# Interface mutations in a nanobody against a Planctomycetota amidohydrolase

Target, an amidohydrolase from Planctomycetota: MLQPVEAVEQIEPLLAHLWMVRTFLKHAEEIQDSLEMLEIPRTLFDVIRATEPALQAGDHARYIHKLRGKMGRLREAREQLASQYSVYSDHTNFQMAARSLTATVVSIEAVLSQCPPPGSPPPQAAPSAD

Starting nanobody (both chains numbered sequentially): EVQLVESGGGLVQAGDSLRLSCTASGRTSSIRSVAWFRQAPGKEREFVSVILWRSGRSDYADSVRGRFSISADSAKNTVYLQMNSLKPEDTAVYYCAVREPVSRGRYRDGEGYDHWGQGTQVTVSS

Predicted complex (target, then binder):
Amino acid sequence: MLQPVEAVEQIEPLLAHLWMVRTFLKHAEEIQDSLEMLEIPRTLFDVIRATEPALQAGDHARYIHKLRGKMGRLREAREQLASQYSVYSDHTNFQMAARSLTATVVSIEAVLSQCPPPGSPPPQAAPSAD
Amino acid sequence: EVQLVESGGGLVQAGDSLRLSCTASGRTSSIRSVAWFRQAPGKEREFVSVILWRSGRSDYADSVRGRFSISADSAKNTVYLQMNSLKPEDTAVYYCAVREPVSRGRYRDGEGYDHWGQGTQVTVSS
Repeated sequence: MLQPVEAVEQIEPLLAHLWMVRTFLKHAEEIQDSLEMLEIPRTLFDVIRATEPALQAGDHARYIHKLRGKMGRLREAREQLASQYSVYSDHTNFQMAARSLTATVVSIEAVLSQCPPPGSPPPQAAPSAD
Repeated sequence: EVQLVESGGGLVQAGDSLRLSCTASGRTSSIRSVAWFRQAPGKEREFVSVILWRSGRSDYADSVRGRFSISADSAKNTVYLQMNSLKPEDTAVYYCAVREPVSRGRYRDGEGYDHWGQGTQVTVSS
């Protein structure tokens, strides 16, 4: 199992990828008239912002808790981008954004799956590798 | 599968208000957005309004903007369309429709919706 601090260290670079996808979509001319498509960058921004207070406080368990609470919306954003981007653009940038978001979400879920489930008792000096 | 039931239609006079309801049942966890469309006799079905299920953001056809208001109560799996200042031109069968995260097409196009209700009649007399 990963300790919360180890999980945060692995997730932070993944949130940087989310930020880049969010920034691309926020400014893409092809989707500015689409309420649904613009929800995607808003969701990615909200996921990133949900972890900031815990990160700044050094509270890694709270960071993981906040991120878990956002994963449902993050999965929906990924699915929407993957299924709908071609309605708006055939450009490689959209294909790569969809691929990047998919890879990033899969990686975040893999890290979270290595953490104790929500509401688990605090670890008791057990070895980090089970 | 999602099932949709509209209610609240009726006969009213121009200037009146009416509130439509659309209640979703079944696999409602996959709802991305809910829209209202309408079809007047002899005309094609047209977009009226949409609401994003989770964020509550909404959009409207220009012909109803400022007069109609869409809202959702996710605890009841219900979407409402408040129709104020009704005109005879608003006379139609009103349908609710649901989009899922995988649905393609634009939200103003009826072909982009996976599940439809049976419709409720709204009649606005002069």

All structures and effects on binding described here come from computation rather than experiment.

## CDR1 and the CDR3 loop

Together, R32->F and V102->S are predicted to make the nanobody a much tighter binder. In CDR1, R32 hydrogen-bonds to target Q80 and rests against it, whereas F32 gives up the bond and lies against both E36 and Q80. In CDR3, S102 keeps the valine's contact with target E79. Binder P101 also gains contact with target E76, and binder R106 and Y107 form hydrogen bonds to the target backbone at V87 and L35, respectively. The flat ring may seat the loops better, although neither mutation is tested alone. This variant becomes the parent sequence.

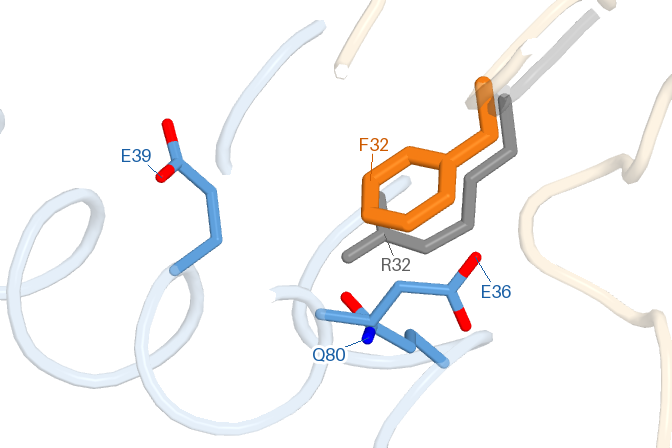
R32->F beside target E36, E39 and Q80, with the old side chain in gray, the new one in orange and target residues in blue. These views use one predicted model apiece and draw its polar contacts as dashes; a bond that most other predictions lack is treated as absent in the text.

After R104->T and R106->I, predicted binding deteriorates. Binder R104 hydrogen-bonds to target S86 and the backbone of S83, while binder R106 bonds to the backbone of target V87 and lies against V87 and Y88. The replacements only graze the target, probably because they lack arginine's reach. Neither is kept.

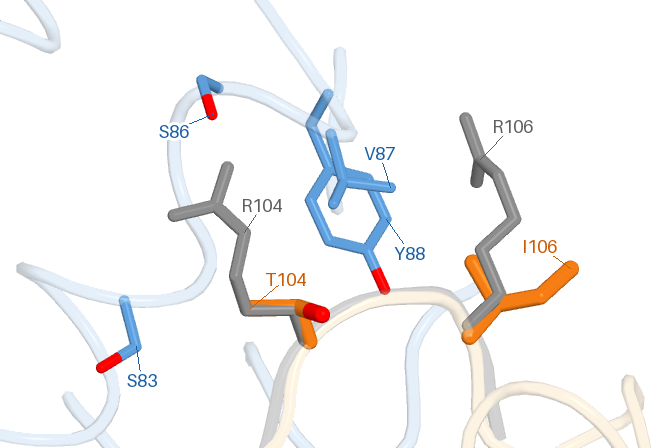
R104->T and R106->I near target S83, S86, V87 and Y88.

## CDR1 and CDR2 against the target helices

The variant carrying F32->R and R54->Y is computed to be detrimental. The restored R32 hydrogen-bonds to target Q80 and the E36 backbone, but binder R106 and Y107 lose their bonds to the target backbone. In CDR2, Y54 removes a possible repulsion from target R73 at the cost of the salt bridge to target E76. These losses appear to outweigh the gains, and the parent sequence stands.

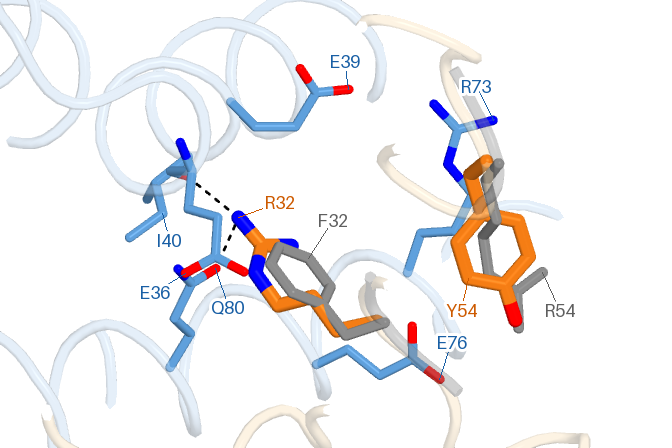
F32->R and R54->Y with target E36, R73, E76 and Q80.

For F32->P with S55->L, the predicted verdict is strongly unfavorable. In the parent sequence, F32 contacts target E36 and Q80, and S55 hydrogen-bonds to target E39. Proline offers less surface and constrains the loop, while a leucine side chain cannot hydrogen-bond. Either could matter, but the variant cannot be placed reliably on the target and is dropped.

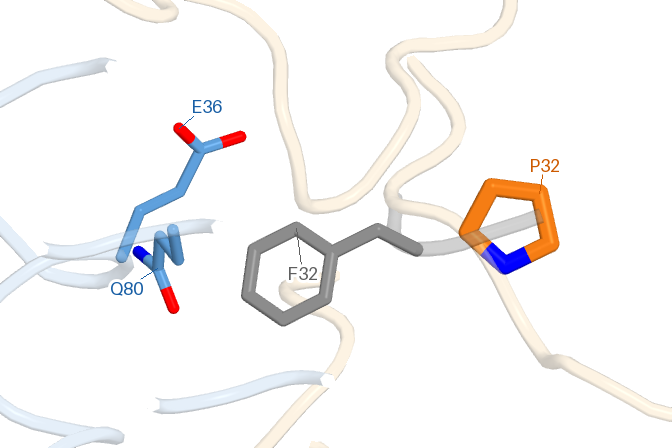
F32->P superimposed on the parent pose, beside target E36 and Q80.

Combining F32->R with S103->G likely makes the nanobody a much looser binder. R32 forms a salt bridge with target E36 and hydrogen-bonds to that residue's backbone and to Q80. G103 preserves the serine's main-chain bond to target Q84. However, binder S55 and Y107 lose their bonds to target E39 and L35, and binder P101 loses contact with target E79. Added polar contacts at one site may therefore come with a poorer fit elsewhere. The parent sequence is unchanged.

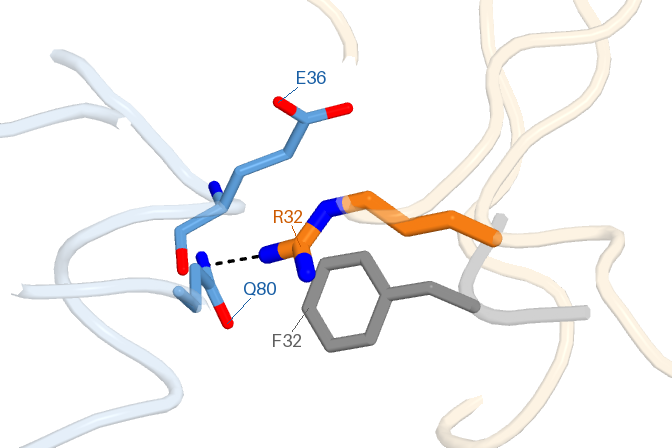
F32->R next to target E36 and Q80.

## CDR2 and CDR3 contacts

Modelled binding deteriorates sharply after L52->T and R106->Y, so neither is retained. Binder L52 ordinarily sits against target L35, E36 and E39, and threonine would supply less nonpolar surface there. Tyrosine may be unable to reproduce the bond from binder R106 to the backbone of target V87. Both explanations are tentative because the variant has no dependable bound structure.

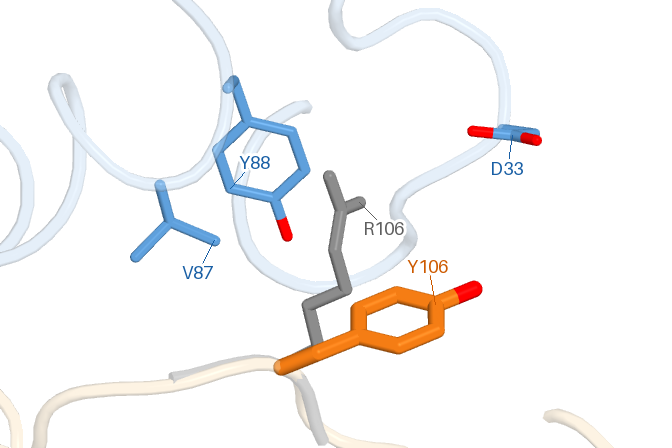
R106->Y overlaid on the parent pose, with target D33, V87 and Y88.

The S58->K and S102->G variant is predicted to be detrimental and is set aside. Binder position 58 only brushes target L35, whether serine or lysine. Glycine at 102 largely gives up the serine's contact with target E79, and binder L52 loses contact with target E36. Reduced packing, perhaps with a more flexible CDR3, could account for the decline.

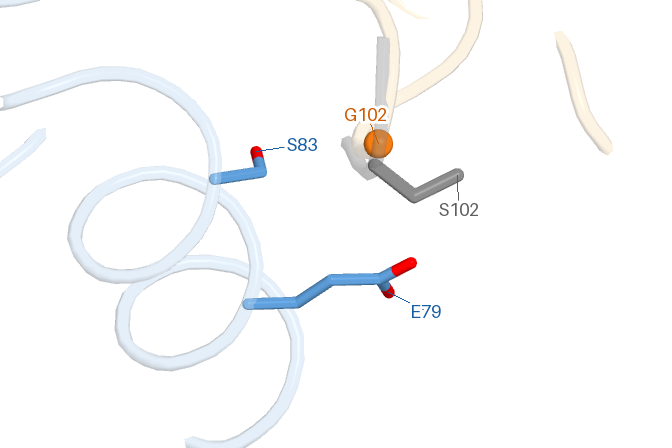
S102->G near target E79 and S83.

For L52->F with R54->K, the computed verdict is strongly unfavorable, and the parent sequence stays. The bound arrangement is too uncertain to assign new contacts. Phenylalanine may crowd the space that leucine fills beside target L35, E36 and E39. Lysine keeps the positive charge but may not match the geometry of arginine's salt bridge to target E76.

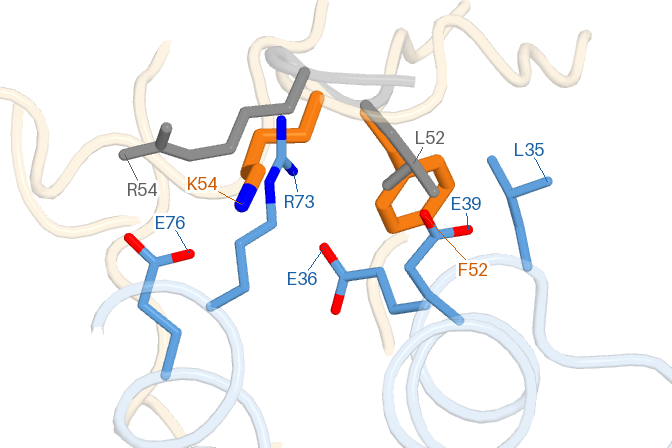
L52->F and R54->K laid over the parent pose, with target L35, E36, E39, R73 and E76.

## The flanks of CDR3

R99->H and S103->N are expected to make the nanobody a much looser binder and are not carried forward. Binder R99 lies against target E36 and forms a salt bridge that the shorter, mostly neutral histidine is unlikely to sustain. Binder S103 bonds to target Q84 through the main chain, so the effect of asparagine is harder to anticipate. No reliable complex emerges to show the new contacts.

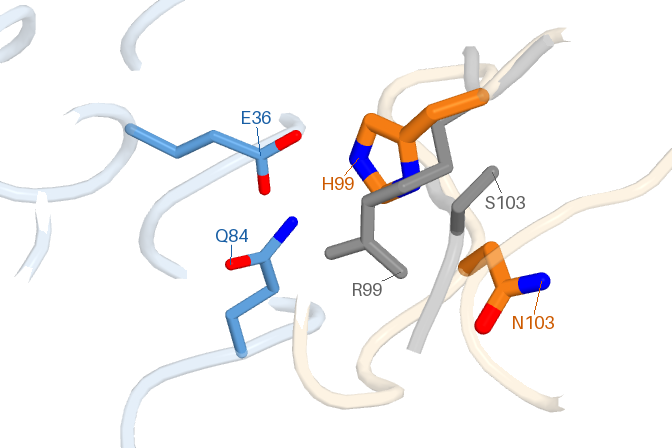
R99->H and S103->N superimposed on the parent pose, near target E36 and Q84.

After E100->S and D109->E, predicted binding improves. Neither binder position contacts the target consistently, before or after mutation. Elsewhere, binder F32 gains contact with target E39, and binder G105 forms a main-chain hydrogen bond to target Q84. Meanwhile, binder L52, S55 and P101 lose their respective interactions with target E36, E39 and E79. The contacts do not clearly explain the gain. Removing a negative charge near an acidic surface may help, as may a change in loop shape. Both mutations join F32 and S102 in the parent sequence.

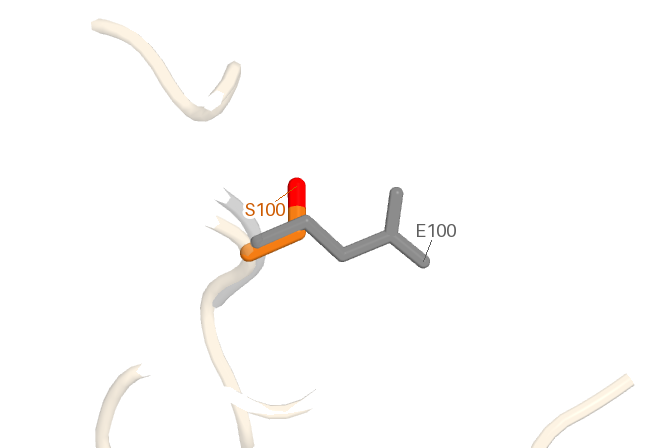
E100->S, with no target residue close enough to be drawn.

## The target surface from L35 to R42

The variant with L52->Q and D59->G is computed to be highly detrimental and is discarded. Binder L52 rests against target L35 and E39, while binder D59 only skims L35. Glutamine would put a polar amide into a largely nonpolar contact, and glycine could loosen CDR2, although the variant's placement is too uncertain to confirm either idea.

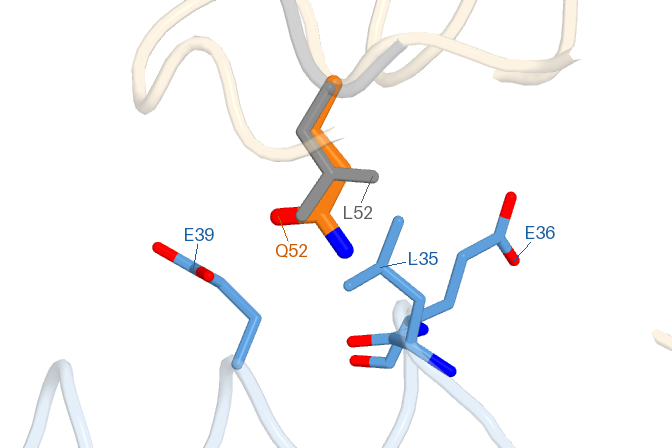
L52->Q overlaid on the parent pose, beside target L35, E36 and E39.

For V50->Y with R57->Q, the predicted verdict is strongly unfavorable. Binder V50 hardly reaches target L35, whereas Y50 hydrogen-bonds to target E36. Binder R57 lies against target L35 and R42 and forms a salt bridge with E39, whereas Q57 offers only a hydrogen bond to E39. Binder F32 gains contact with target E76, but binder S33 and Y107 lose their bonds to target E36 and L35, and binder R99 packs less closely with E36. The bulky tyrosine may disturb its neighbors while glutamine weakens charge pairing. Neither is kept.

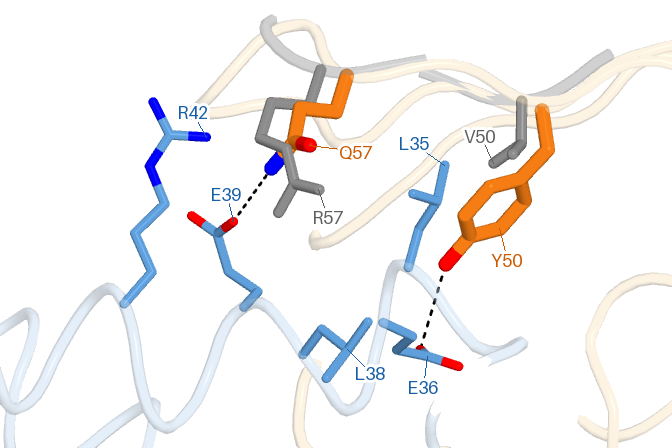
V50->Y and R57->Q with target L35, E36, L38, E39 and R42.

F32->Y together with S33->R likely makes the nanobody a much looser binder, leaving the parent sequence in place. Binder F32 fits against target E36, E39 and Q80, and the small S33 next to it hydrogen-bonds to E36. An added hydroxyl and a long arginine may overfill this region, however suitable the positive charge appears. The modelled complex is too uncertain to check this.

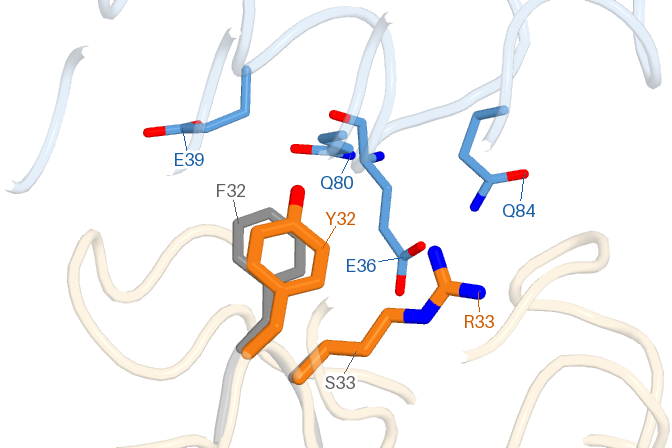
F32->Y and S33->R laid over the parent pose, with target E36, E39, Q80 and Q84.

## Target glutamates E36, E39 and E76

Predicted binding deteriorates greatly after S58->M and R99->H, and the pair is dropped. Binder S58 has only marginal contact with target L35, whereas binder R99 forms the salt bridge to target E36. Both variants containing H99 lack a reliable bound structure, which points toward the loss of that bridge, although each carries a second mutation.

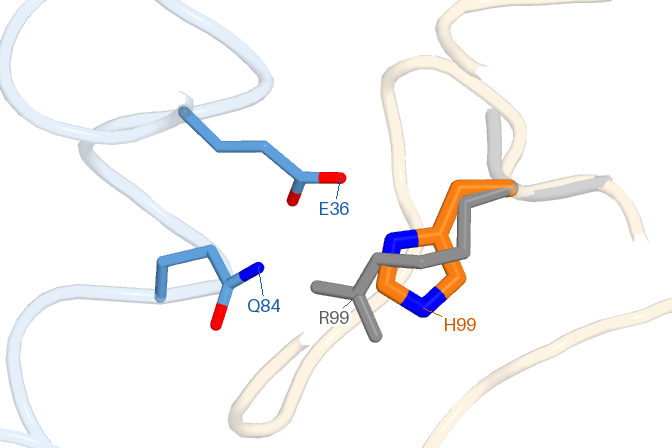
R99->H superimposed on the parent pose, near target E36 and Q84.

The R57->H and P101->R variant is computed to be highly detrimental and is not adopted. H57 still touches target L35 and R42, but a hydrogen bond replaces the salt bridge to E39. R101 keeps proline's contact with target E76 and adds a salt bridge to it, contact with Q80 and a main-chain bond to Q84. However, binder S102 and R106 lose packing against target E79 and V87, and binder G105 loses its bond to Q84. Proline may hold CDR3 in a useful shape, and the lost charge at position 57 may also contribute.

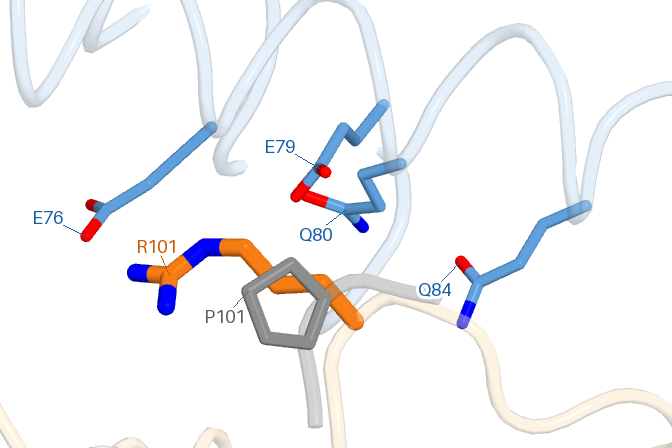
P101->R among target E76, E79, Q80 and Q84.

## The interface as a whole

The best design carries R32->F, E100->S, V102->S and D109->E. It has a confidently modelled interface and is predicted to bind much more tightly than the starting nanobody.

Final sequence: EVQLVESGGGLVQAGDSLRLSCTASGRTSSIFSVAWFRQAPGKEREFVSVILWRSGRSDYADSVRGRFSISADSAKNTVYLQMNSLKPEDTAVYYCAVRSPSSRGRYREGEGYDHWGQGTQVTVSS

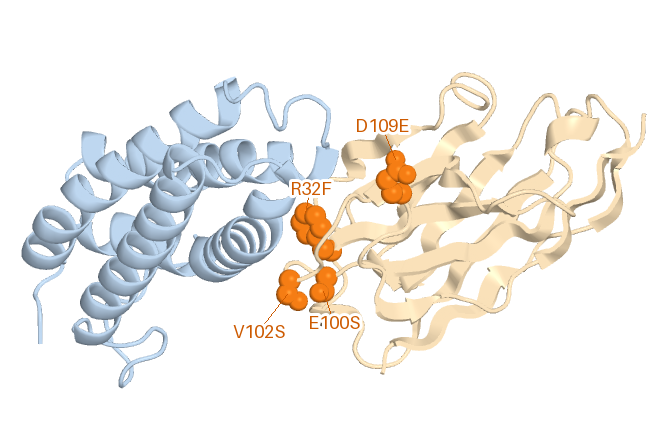
The final complex, with the target in pale blue, the binder in pale orange and side chains that differ from the start as orange spheres.

The predictions favor a binder that meets target E36, E39 and E76 with arginines at positions 99, 57 and 54, respectively. Around these, they favor phenylalanine at 32, a small hydrogen-bonding residue at 33, leucine at 52 and tyrosine at 107 against target S34 to E36. In CDR3, the preferred arrangement keeps P101 and S102 against the target helix, main-chain bonds from S103 and G105 to target Q84, and long arginines at 104 and 106 reaching target S86 and V87. Binder S100 and E109 are favored as a pair despite lacking steady contact.

Because all mutations come in pairs, these preferences for single positions remain inferences. The predictions argue against replacing the interface arginines, changing the size or polarity of binder L52, crowding target E36, and adding a local salt bridge at the expense of contacts along the surrounding loops.